# Substitutions in a nanobody against rhodocoxin

Target, bacterial rhodocoxin: MPQITYIDSDGNKHQVELPLGATIMEGAVQNDIKGIIAECGGSCMCATCHCYIAEDYLDKLPEMEEEEDEMLEGAVAPRTERSRLGCQVRISNALDGLVVEIPQEQ

Starting nanobody (each chain is numbered sequentially as shown): EVQLVESGGRLVRTGGSLRLSCAASGDTLRHYLVGWFRQAPGKEREVVAEIISSRGHTWHADFVKGRFTISRDNAKNTVYLQMNSLKPEDTAVYYCAAISYFFGEPGEIHWGQGTQVTVSS

A model of the two together, with the target as the first chain:
Amino acid sequence: MPQITYIDSDGNKHQVELPLGATIMEGAVQNDIKGIIAECGGSCMCATCHCYIAEDYLDKLPEMEEEEDEMLEGAVAPRTERSRLGCQVRISNALDGLVVEIPQEQ
Amino acid sequence: EVQLVESGGRLVRTGGSLRLSCAASGDTLRHYLVGWFRQAPGKEREVVAEIISSRGHTWHADFVKGRFTISRDNAKNTVYLQMNSLKPEDTAVYYCAAISYFFGEPGEIHWGQGTQVTVSS
């Protein structure tokens, strides 16, 4: 199983194994990672699963769809080139070793 | 709903080459993570290779690196697995699978029916 490291909103690191096809948001909720709110339950109707993807993994994600791009403009934490909605990042083997940072506020 | 049909599996000799195809219908693969998996008798299913069809980024399991190459042809809505330097331990049913990156229900994996590859001494 791919291994993912979450850096939660307090800066604590959590290394977890996630199955193929799970989302970053689902993994955070299932493992009680502090800082992911996911108000809409992963339906991508809100930006409360905003997370930062390690820069050298960005090319291993699909291109951001227009709906996700629009939702990220509503995120409370600053948007950067590393920003994705955690419900829109599905685990693949190419993401093994990924570090995900959870913003201090959603 | 996307449907996947694998083809190309057959009997080959050790050291031989074979190309598998995974043709999709009902939806375009360019918005999918597509993978090749295999299952030998009495073993758990294992991932062989993956491709993000829209971007073309690929991943290969260590046990096939240098020998197998996943690729795609979005115009034909098809993903391929080129298998070179085949060994008896590559004998398995090979499955194509796709996971949508779009919004929707939980990340459901869509499976093909499988195609048998047999590598003889």

All structures and outcomes here come from computation, not from measurement.

Step 1. The predicted effect of R55I on binding is neutral. In CDR2, R55 lies against target D59 and L61 and hydrogen-bonds to the L61 backbone. Isoleucine cannot form that side-chain bond and meets target K60 instead, which suggests that the bond is dispensable here. The starting sequence remains the working design.

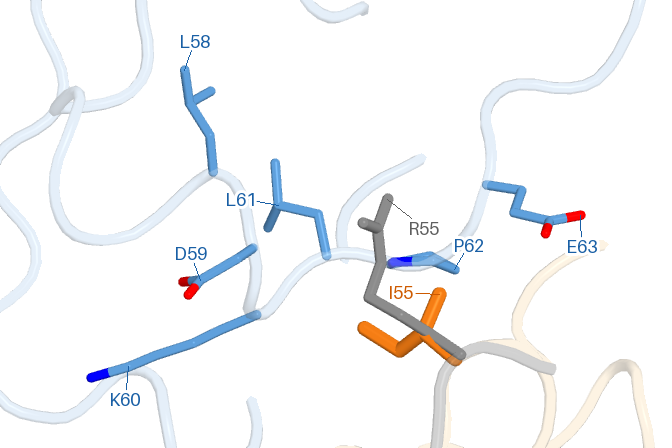
R55I beside target D59, K60 and L61, with the old side chain in gray, the new one in orange and target residues in blue. The close-ups each come from a single predicted structure, whose polar contacts are dashed; only those that persist from model to model count as bonds in the text.

Step 2. Put simply, H57V is expected to leave the nanobody binding about as tightly as before. Both histidine and valine rest on target K60 from this CDR2 position, so the imidazole ring seems unnecessary. Binder I52 loses target K60 and L61, while binder Y101 gains a hydrogen bond to the backbone of target R90. The substitution is not kept.

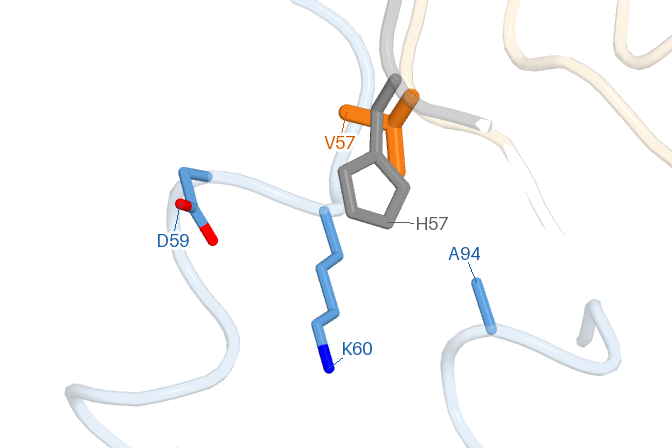
H57V with target D59, K60 and A94.

Step 3. Predicted affinity after S54R/Y101A/F103M stands far below that of the working design. Beforehand, S54 in CDR2 only grazes the target, while in CDR3 Y101 covers target P62 and R90, and F103 meets target C44, E67 and Q88. Removing both aromatic rings may be costly, but the variant cannot be placed reliably and no single substitution can be blamed. It is discarded.

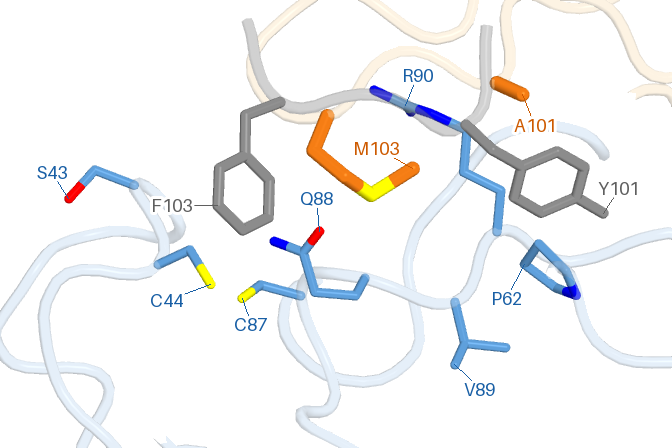
F103M and Y101A with target C44, P62, Q88 and R90.

Step 4. Relative to the working design, R55K/S100P/Y101W gives a poorer predicted binder and is dropped. K55 retains the hydrogen bond to the backbone of target L61, P100 in CDR3 retains the backbone bond to target R90, and W101 still covers target P62 and R90. Such similar contacts leave the loss unexplained, although proline's rigidity or tryptophan's bulk could strain the loop.

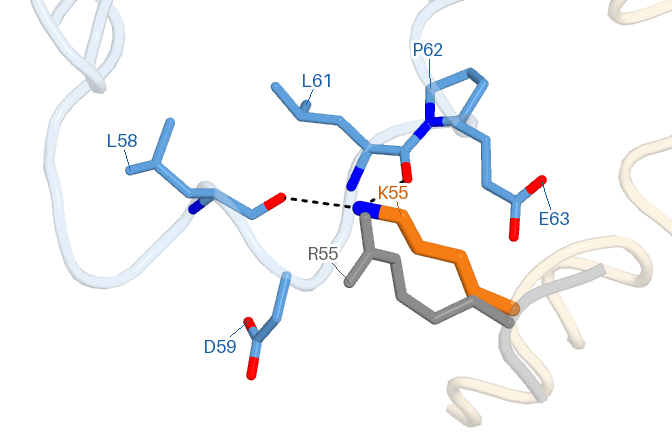
R55K with target D59, L61 and E63.

Step 5. For F103Y, the computed affinity is essentially unaltered. Tyrosine preserves the ring's contacts with target C44 and E67 but loses the one with Q88. The added hydroxyl finds no hydrogen-bond partner on the target and apparently offers no advantage, so the working design keeps F103.

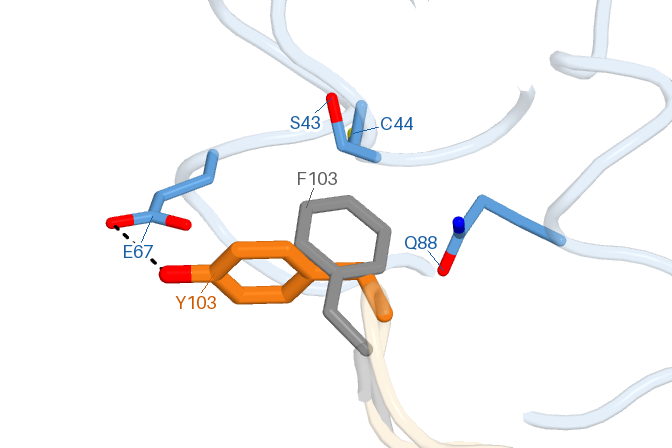
F103Y with target C44, E67 and Q88.

Step 6. Judged against the working design, the E50S/R55W/F103D variant has a far looser predicted hold and is set aside. In CDR2, E50 hydrogen-bonds to both the backbone and the side chain of target N93, a reach that serine probably lacks. Aspartate at binder position 103 would also bring negative charge near target E67. Both explanations are tentative, because the variant has no dependable modelled orientation.

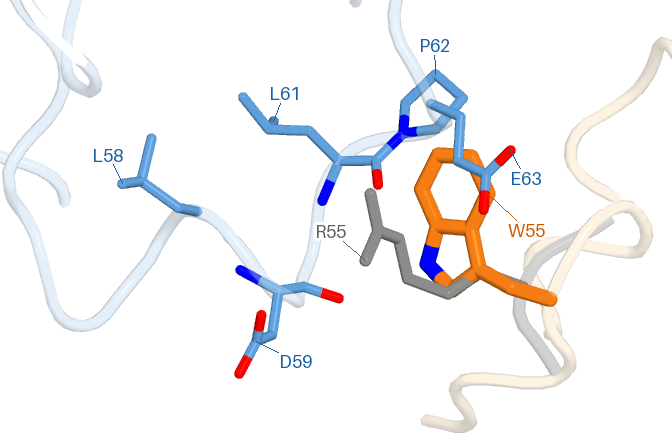
R55W, with the variant laid onto the earlier design's pose, near target D59, L61 and E63.

Step 7. The predicted effect of E105S/I109F on binding is favorable, and this becomes the working design. In CDR3, I109 has no stable target contact, whereas F109 reaches target L20 and G21, a nonpolar loop surface suited to a flat ring. Binder position 105 only brushes target R90 with either side chain. Framework V47 also joins in against target L20, and H31 in CDR1 gains a hydrogen bond to target E65. The new nonpolar contact is a plausible cause, but neither substitution is tested alone.

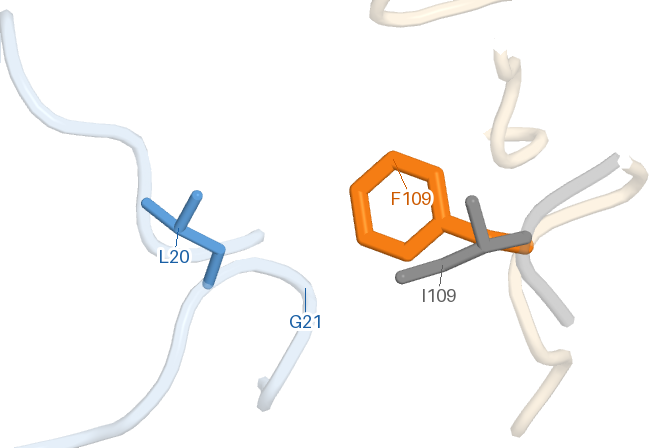
I109F with target L20 and G21.

Step 8. In short, L33N/R55K/S105Y is expected to make the nanobody bind less tightly. In CDR1, L33 rests on target S92, a contact that asparagine gives up. K55 only skims the loop where arginine bonds to the backbone of target L61, and Y105 stays as peripheral as serine. Binder R30 also loses a salt bridge to target E63. The cost may be spread over CDR1 and CDR2, and the set is not kept.

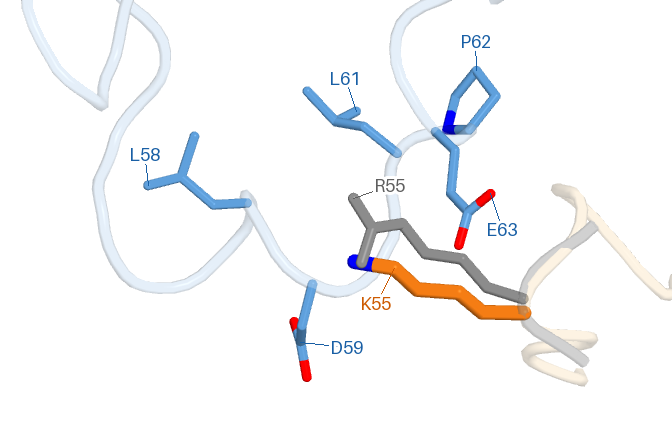
R55K near target L58, D59, L61 and E63.

Step 9. Computed affinity after I52L stands about level with that of the working design, which is retained. In CDR2, isoleucine touches target P62, while leucine, branching farther from the backbone, also reaches L61. Binder Y101 gains a hydrogen bond to the backbone of target R90, but binder H31 and S54 lose theirs to target E65 and E63. The gains and losses may cancel.

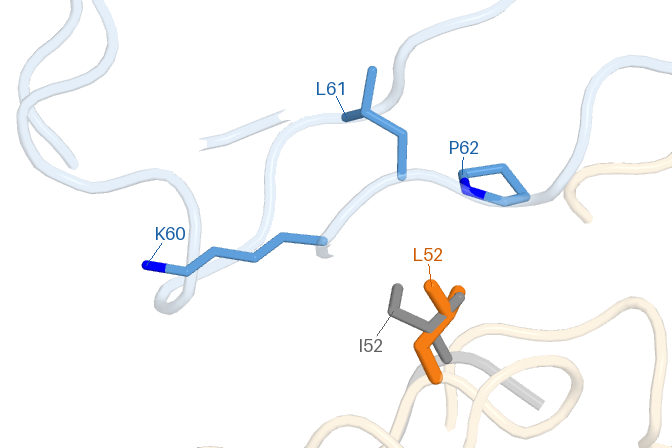
I52L with target K60, L61 and P62.

Step 10. Relative to the working design, Y101V gives an equivalent predicted binder and is not adopted. Valine meets target P62 and R90 just as tyrosine does, with no changes elsewhere. A small branched hydrophobic group thus seems sufficient against the proline ring, without an aromatic face or a hydroxyl.

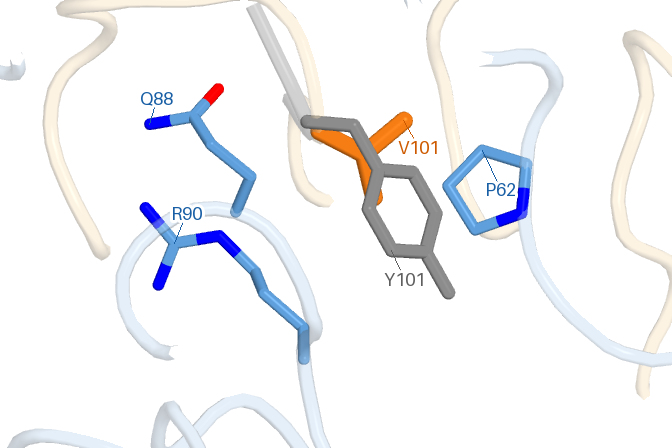
Y101V with target P62, Q88 and R90.

Step 11. For H57V/Y101V/F102R, the computed affinity is improved, and the variant becomes the working design. V57 keeps target K60, while V101 keeps target P62 but releases R90. In CDR3, F102 barely reaches target E67 and Q88, and R102 is similarly marginal beside target E65 and Q88, although its charge may suit this acidic stretch. Neighboring binder F103 gains contact with target E65, including a backbone hydrogen bond. Each valine is neutral alone in earlier steps, so the gain could reflect either the arginine or the combination.

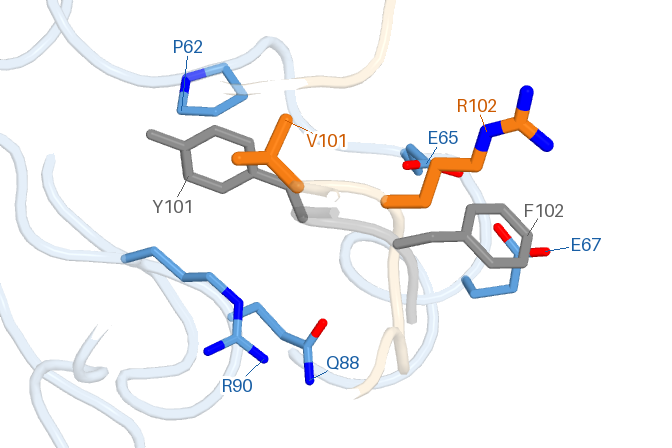
Y101V and F102R with target P62, E65, Q88 and R90.

Step 12. Judged against the working design, W59F/G104L has a far looser modelled hold and is rejected. W59 in CDR2 spans target N93 and A94, while the smaller phenylalanine reaches only N93. In CDR3, L104 touches target R90 but lacks glycine's backbone hydrogen bond to target Q88. Binder F103 loses target E68 and M71 and its bond to E65, and a new salt bridge from binder R102 to target E65 does not compensate. A side chain at 104 may displace the loop, though W59F could share the blame.

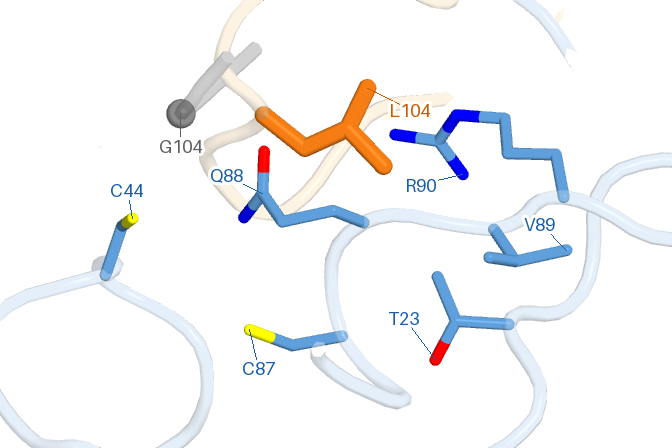
G104L with target C44, Q88 and R90.

Step 13. The predicted effect of F103R/F109S on binding is strongly detrimental, and neither substitution is kept. F103 nestles among target C44, E65, E67, E68, M71 and Q88. Arginine forms a salt bridge with E67 but gives up E65, E68 and M71, while serine at binder position 109 abandons target L20. One charge pair apparently cannot make up for the packing of both rings.

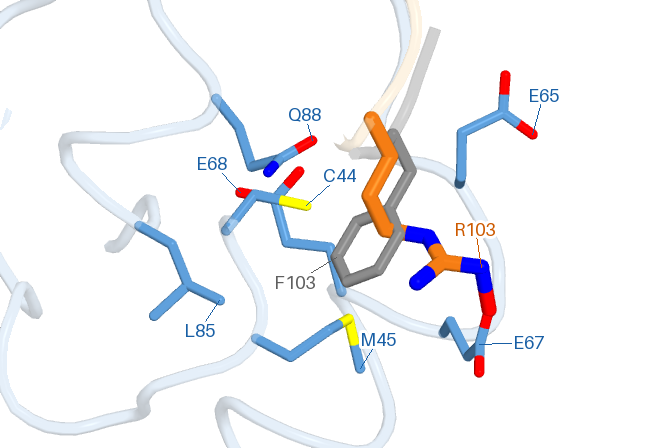
F103R with target C44, E65, E67, E68 and Q88.

Step 14. Put simply, I52L is now expected to make the nanobody bind more tightly, and it enters the working design. Here I52 only grazes target K60 and S92, whereas leucine settles against target L61 and P62, although binder S100 loses its backbone bond to target R90. In step 9, isoleucine already touches P62, which may explain why the same substitution is neutral there. The value of a side chain depends on the surrounding sequence.

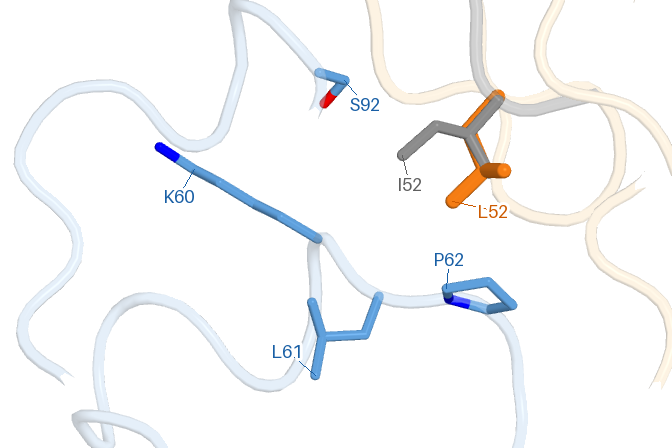
I52L with target K60, L61, P62 and S92.

Step 15. Predicted affinity after R55N/W59T/F103E stands far below that of the working design, and the variant is dropped. N55 still hydrogen-bonds to the target backbone, at D59 and L61, and T59 still meets target N93 and A94. E103, however, keeps none of phenylalanine's contacts, and binder G104 loses its bond to target Q88. Repulsion from target E65, E67 and E68 is a reasonable inference, though F103E is not tested alone.

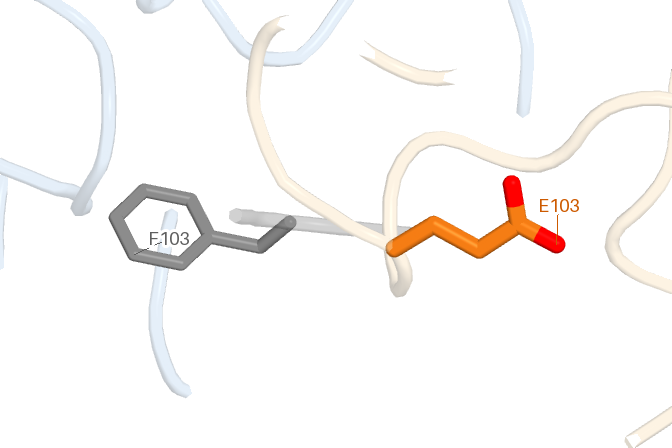
F103E, with the old binder laid onto the new pose and no target residue close enough to be drawn.

Step 16. Relative to the working design, E50L/S100Q gives a far poorer predicted binder and is discarded. Leucine cannot reproduce the hydrogen bonds from E50 to target N93, whereas S100 has only a glancing contact with target R90 to lose. This suggests a need for the glutamate, but the variant cannot be positioned with confidence, and glutamine could also disturb CDR3.

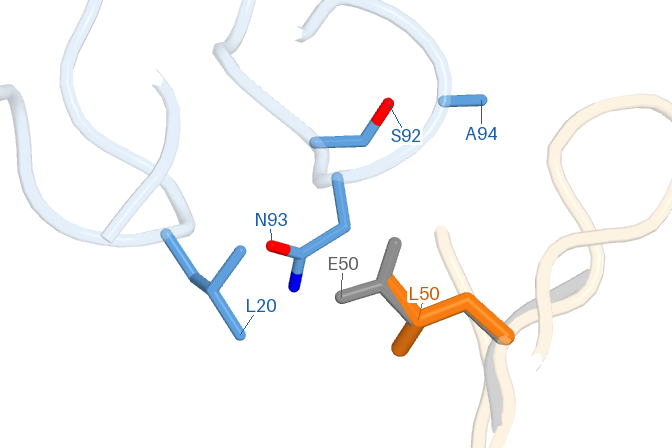
E50L, with the variant laid onto the earlier design's pose, near target L20, S92 and N93.

Step 17. For V101S/R102G, the computed affinity is compromised, and the working design stands. Serine still touches target P62 but offers less nonpolar surface than valine. Glycine removes the positive charge near target E65 and may make CDR3 more flexible. Either change could underlie the loss, which comes with binder F103 slipping off target M71 and binder S54 losing its hydrogen bond to target E63.

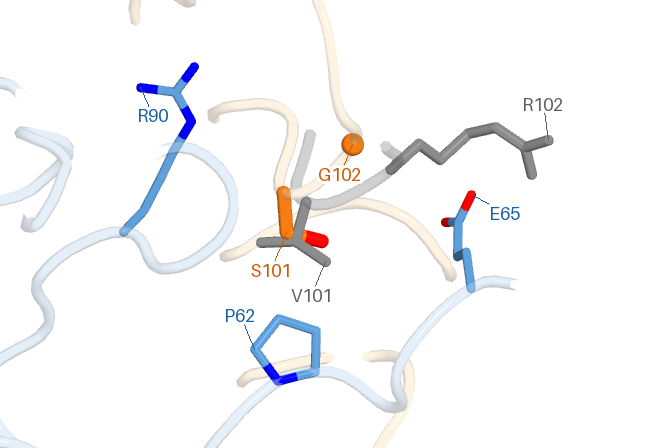
V101S and R102G with target P62, E65 and R90.

The best design of the series is that of step 14, which carries I52L/H57V/Y101V/F102R/E105S/I109F. Its predicted binding is far better than that of the start, and its interface is modelled with confidence.

Final nanobody: EVQLVESGGRLVRTGGSLRLSCAASGDTLRHYLVGWFRQAPGKEREVVAEILSSRGVTWHADFVKGRFTISRDNAKNTVYLQMNSLKPEDTAVYYCAAISVRFGSPGEFHWGQGTQVTVSS

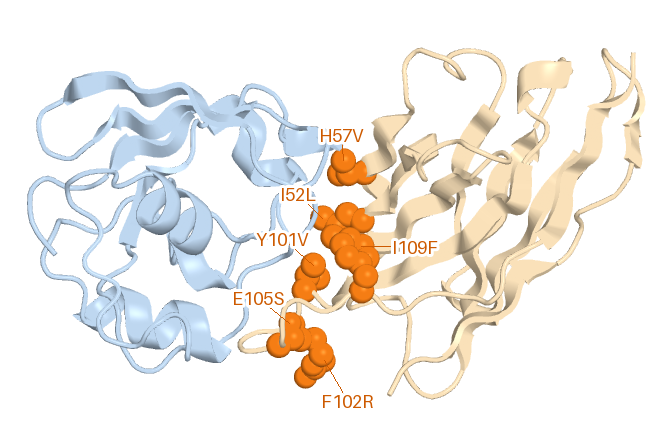
The final complex, with the target in pale blue, the binder in pale orange and side chains that differ from the start as orange spheres.

Against rhodocoxin, the predictions favor an aromatic ring at binder position 103, seated among target C44, M71, Q88 and the nearby glutamates, with G104 bonding through its backbone to target Q88. They favor E50 as a hydrogen-bond partner for target N93, and W59 across target N93 and A94. Nonpolar side chains suit the target's loops: F109 on target L20 and G21, L52 on target L61 and P62, and valine or tyrosine at 101 on target P62. R102 and S105 accompany predicted gains, while binder positions 55 and 57 tolerate branched nonpolar residues.

The predictions disfavor variants that put a charge at binder position 103, add bulk at 104, remove the carboxylate at 50, or trim 101 and 102 to serine and glycine. These cautions all come from combined substitutions, so they apply more firmly to the combinations than to any one residue.